A methionine, flanked by a phenylalanine and several leucines, gives a greasy centre to this otherwise polar, mostly helical site on an Hpt domain-containing protein from Arthrobacter agilis. The binder is a 94-residue miniprotein. All structures here are predicted, and every change in binding is a computer model's judgement of them, not a measurement.

Target sequence: MTRPEHGTRQPTLVDLGVLETLESHLDDARAAHAFVLDYIEGFAERFLRLNVALGDRDLPAAHDAALSLRSSSSMAGAPRLAAHAARLEDAITHGDLQASRQALALIGPCGLETVSELRSLYLNRVLQGSV

Starting binder: SVLEEALSQFRIAYDFVIRADPEAREELEELRSEFREIVAEARPAEPGGDPGATRDAIRRLIDLVEKMADLAESESYRKFVRFALSRIEALADA

At the start, the binder's helix 1 sets Ile12 and Phe16 against the target's Phe35, with salt bridges from Glu5, Arg11 and Arg19 around them. Helix 4 lays Phe80 and Phe83 on the target's Met75 and its neighbours. Each round alters the working design, the best so far, and is compared with it.

Round 1. What does D15N, on helix 1, do?

Prediction: Computed binding is unchanged. The binder's Asp15 only grazes the target's Asp38, as does the neutral Asn. Removing the charge brings no evident benefit, even with a new hydrogen bond from the binder's Gln9 to the target's Ser71. Asp15 stays.

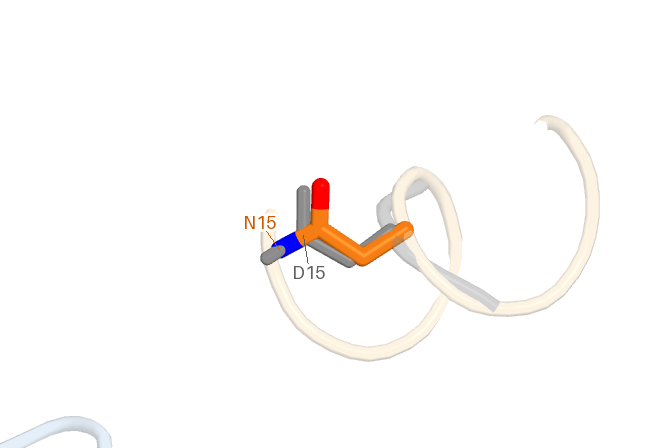
D15N, with no target residue near enough to draw; close-ups show the old side chain in gray, the new in orange and target residues in blue. Dashes in these pictures mark polar contacts in a single prediction; the description keeps to bonds found in a majority of the models.

Round 2. How does E5N, early in helix 1, fare?

Prediction: It comes out behind. The binder's Glu5 forms a salt bridge with the target's Arg70, which the shorter, uncharged Asn cannot do. The variant has no reliable pose, so blaming that loss is an inference. The swap is dropped.

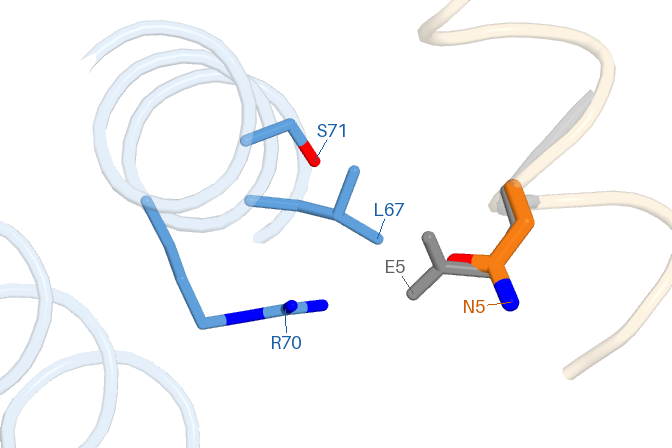
E5N laid onto the earlier pose, with target Leu67, Arg70 and Ser71.

Round 3. What about E5I at the same position?

Prediction: Computed binding goes down. The hydrophobic Ile gives up the bridge to the target's Arg70 and finds no lasting partner. A new salt bridge from the binder's Lys79 to the target's Asp28 apparently does not compensate. Glu5 stays.

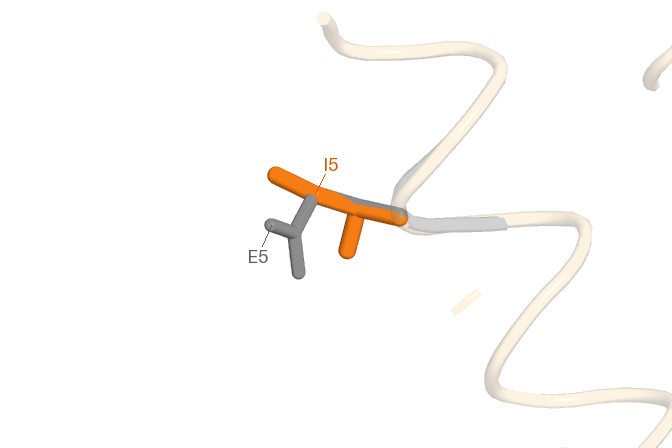
E5I, with the old binder laid onto the new pose and no target residue near enough to draw.

Round 4. What follows from R19S+F80W, on helices 1 and 4?

Prediction: The pair is predicted to be severely damaging. The binder's Arg19 bridges to the target's Asp38 and Glu45, while Phe80 rests on the target's Phe35 and Met75. Ser lacks the charge and reach, and Trp may be too bulky, but the pose is uncertain and neither swap can be singled out. Both are discarded.

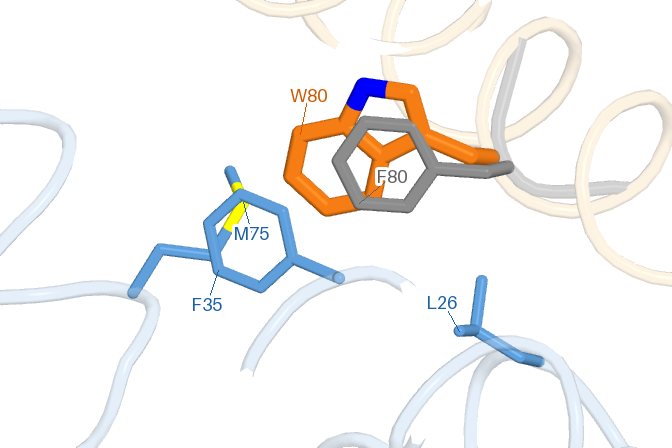
F80W laid onto the earlier pose, with target Leu26, Phe35 and Met75.

Round 5. How does A20R+S76I, on helices 1 and 4, compare?

Prediction: It comes out ahead. The binder's Ala20 had no stable contact, whereas Arg reaches the target's acidic Asp38 and Glu41 and forms salt bridges. Ile76 trades the serine's hydrogen bond to the target's Asp28 for packing against Arg30, keeping contact with Ala31, and the binder's Lys79 now pairs with Asp28. Either swap could be responsible, and both enter the working design.

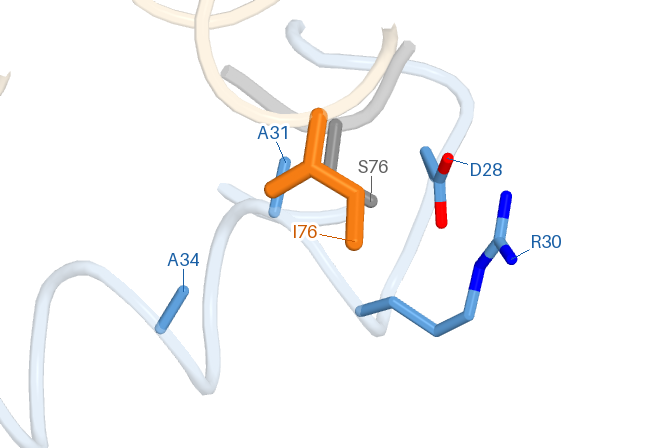
S76I, with target Asp28, Arg30, Ala31 and Ala34.

Round 6. What is the effect of S8G, within helix 1?

Prediction: Computed binding goes up. The binder's Ser8 brushed the target's Leu67, Ser68 and Ser71, and Gly also makes only light contact. Elsewhere, the binder's Ile12 gains the target's Met75 and Asp15 bridges to the target's Arg46. Losing the side chain may let the helix settle more snugly.

The gain comes although the binder's Glu5 loses its bridge, Arg87 leaves Met75, and Glu4 nears the target's like-charged Glu89. Gly8 is carried forward.

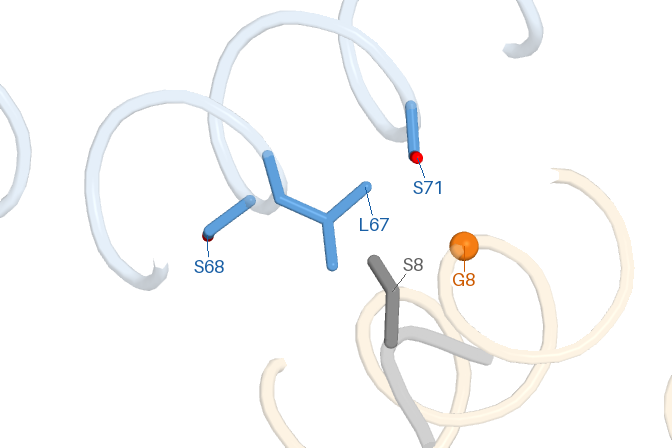
S8G, with target Leu67, Ser68 and Ser71.

Round 7. Where does R19F+F83H, on helices 1 and 4, leave the design?

Prediction: It falls far behind. The binder's Phe19 lies against the target's Glu45 but cannot replace arginine's bridges to that residue and Asp38. The smaller, more polar His83 keeps the target's His25 and Leu26 but loses Leu22 and Met75. Both charge pairing and hydrophobic packing suffer, and their shares cannot be separated. Neither swap is kept.

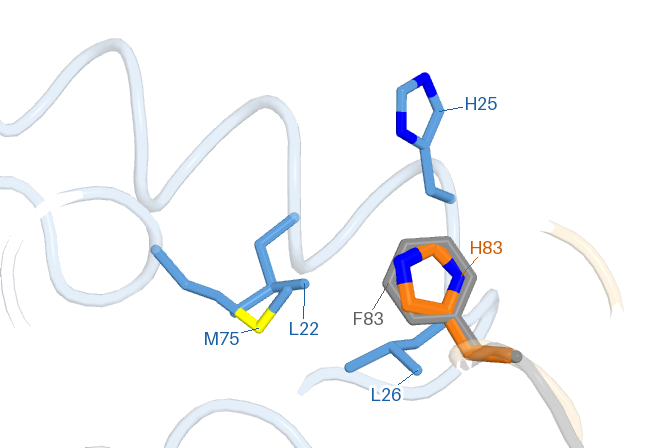
F83H, with target Leu22, His25, Leu26 and Met75.

Round 8. What does R20Y+K79R, on the same helices, bring?

Prediction: It is far inferior by the score. The binder's Arg20, only skimming the target's Asp38 in the current model, becomes a Tyr resting on Ala34. Arg79 moves the lysine's salt bridge from the target's Asp28 to Asp27 and hydrogen-bonds to the backbone of Leu26. The binder's Phe16 also loses Asp38. Removing positive charge near an acidic patch may hurt, but these contacts do not readily explain so large a drop. The working design stands.

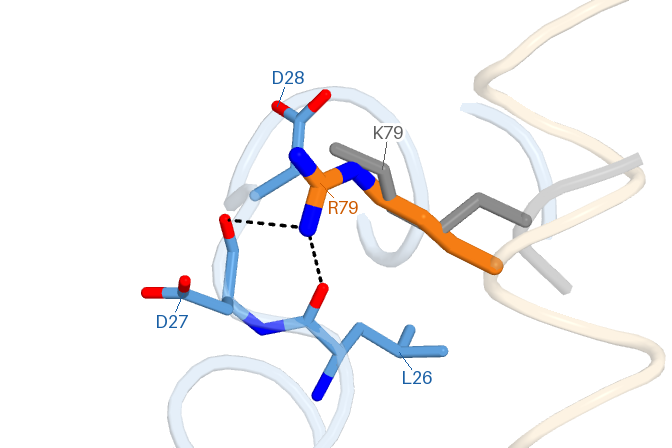
K79R, with target Leu26, Asp27 and Asp28.

Round 9. How does I12T, in the middle of helix 1, turn out?

Prediction: Predicted binding is improved. Like Ile, the binder's Thr12 packs against the target's Phe35, Ser72 and Met75, but it adds hydrogen bonds to Ser71 and the backbone of Ser72. A side chain with both a methyl and a hydroxyl seems to suit this half-greasy, half-polar spot. The binder's Gly8 also gains a backbone hydrogen bond to Ser71, and Glu5 regains its bridge to Arg70. Thr12 joins the working design.

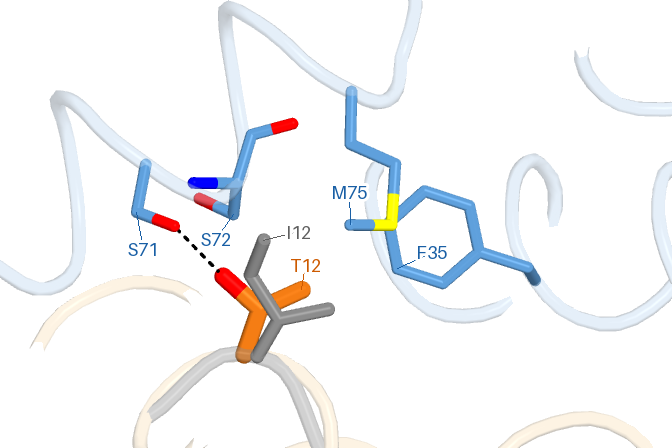
I12T, with target Phe35, Ser71, Ser72 and Met75.

Round 10. What does Q9L, on helix 1, change?

Prediction: The swap is predicted to be tolerated, without gain. Gln and Leu alike sit at the fringe of the target's Ser71 and Met75, probably too loosely for hydrophobicity to pay. A hydrogen bond appears between the binder's Arg43 and the target's Thr93, to no evident effect. Gln9 stays.

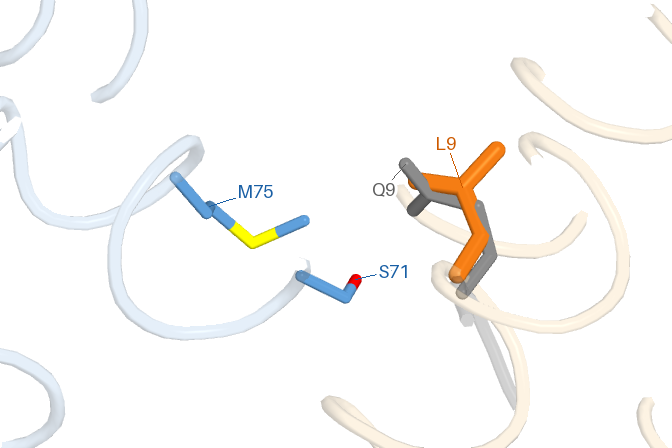
Q9L, with target Ser71 and Met75.

Round 11. How does R19Y+K79H, on helices 1 and 4, perform?

Prediction: Computed binding goes down sharply. The binder's Tyr19 hydrogen-bonds to the target's Arg49 and removes a like-charge approach to Arg46, but surrenders the bridge to Asp38. His79 scarcely reaches the target's Leu26 and Asp28, losing the lysine's bridge, and the binder's Glu5 parts from Arg70. The lost charge pairs probably matter, though neither swap is tested alone. Both are dropped.

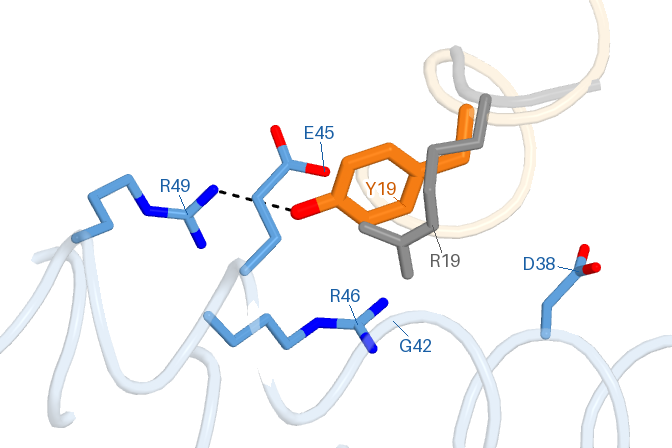
R19Y, with target Asp38, Gly42, Glu45, Arg46 and Arg49.

Round 12. What happens with E73K, in a binder loop?

Prediction: Predicted binding is unchanged. Neither Glu nor Lys holds a contact with the target, which probably explains why reversing the charge matters so little. Glu73 remains.

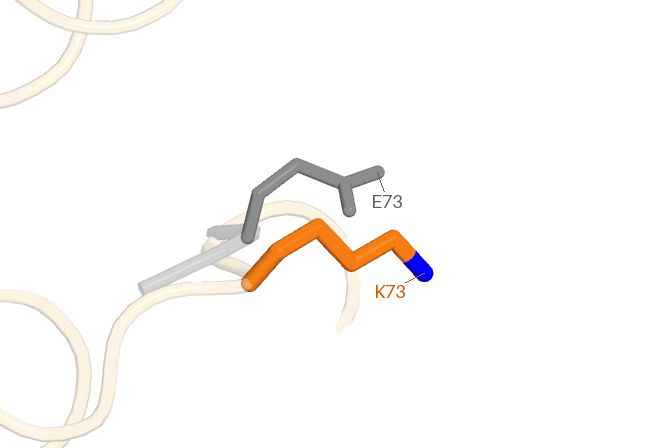
E73K, with no target residue near enough to draw.

Round 13. What comes of I76F, on helix 4?

Prediction: Predicted binding is reduced. The binder's Ile76 now rests on the target's Ala31, and Phe spreads to Arg30 and Ala34 as well. The wider contact does not explain the decline, though the ring may fit this surface awkwardly. Ile76 is retained.

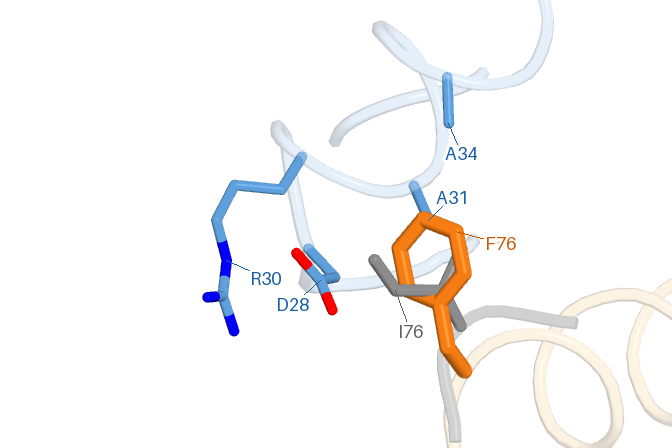
I76F, with target Asp28, Arg30, Ala31 and Ala34.

Round 14. How does G8L, back on helix 1, compare?

Prediction: It is inferior by the score. The binder's Leu8 presses on the target's Arg70 and Ser71, and glycine's backbone hydrogen bond to Ser71 disappears. Arg70 switches from the binder's Glu5 to Glu4, among other shifts. Since Gly also beats Ser here, a side chain probably obstructs close approach. Gly8 stays.

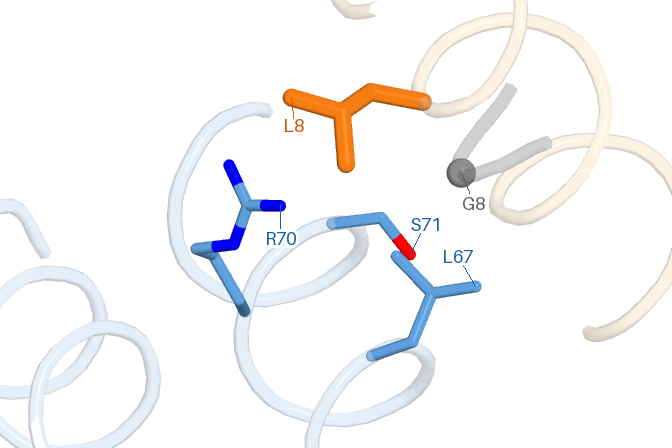
G8L, with target Leu67, Arg70 and Ser71.

Round 15. What does Q9L+S33E, on helices 1 and 2, do?

Prediction: It comes out about level. The binder's Leu9 again only brushes the target's Ser71 and Met75, and position 33 has no lasting target contact as Ser or Glu. The binder's Arg43 stops packing against the target's His63 at no apparent cost. Neither swap is adopted.

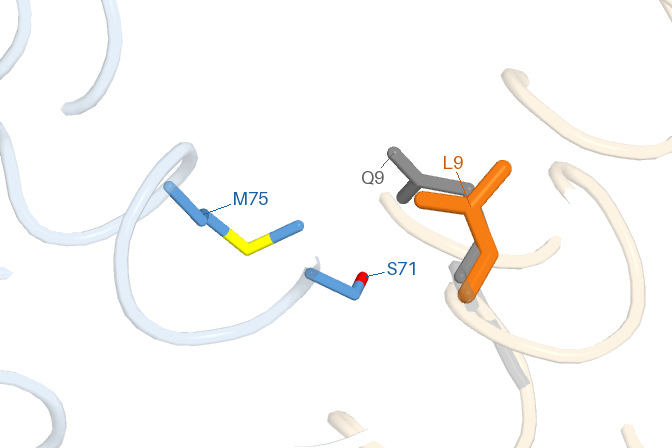
Q9L, with target Ser71 and Met75.

Round 16. What is the result of L7M, on helix 1?

Prediction: Computed binding holds steady. Both hydrophobic side chains make only glancing contact with the target's Leu67, so there seems little to gain or lose. Leu7 stays.

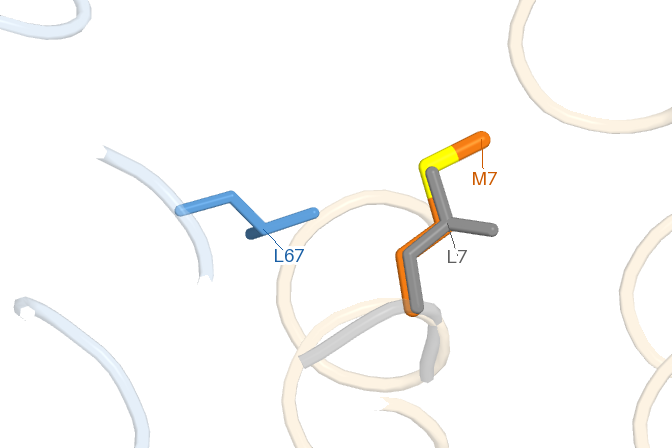
L7M, with target Leu67.

The best design is the one from round 9, carrying S8G+I12T+A20R+S76I. It comes out far ahead of the start in the prediction, with a confidently modelled interface.

Final binder: SVLEEALGQFRTAYDFVIRRDPEAREELEELRSEFREIVAEARPAEPGGDPGATRDAIRRLIDLVEKMADLAESEIYRKFVRFALSRIEALADA

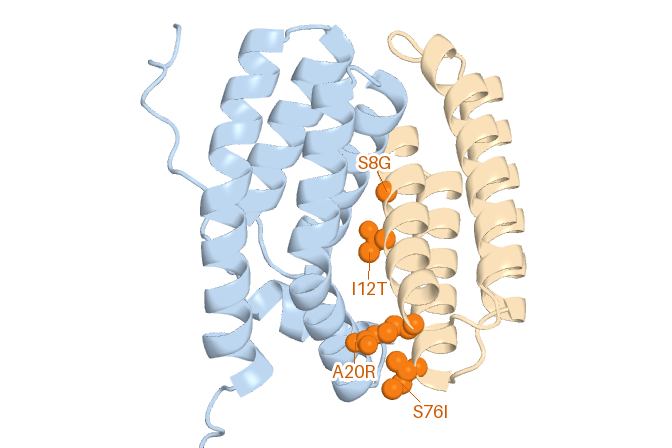
The final complex, with the target pale blue, the binder pale orange and side chains that differ from the start as orange spheres.

What does this target want from a binder? The predictions favor a close-fitting helix 1, with Gly8 beside the target's Ser71 and Thr12 supplying both packing and hydrogen bonds. The binder's Phe16, Phe80 and Phe83 cover the hydrophobic surface around the target's Leu26, Phe35 and Met75, with Ile76 on Ala31 at its edge.

Around that core, they favor complementary charges: the binder's Arg19 and Arg20 toward the target's Asp38 and Glu41, Lys79 toward Asp28, Arg11 toward Asp64, and Glu5 toward Arg70. The binder's Asp15 pairs with the target's Arg46, though Asn was tolerated before that bridge formed.

The predictions argue against Leu at binder position 8, Phe at 76, and Asn or Ile at 5. Replacing Arg19, Arg20, Lys79, Phe80 or Phe83 also looks risky, although those losses all come from paired swaps. The swaps tried at 7, 9, 33 and 73 make little difference to computed binding.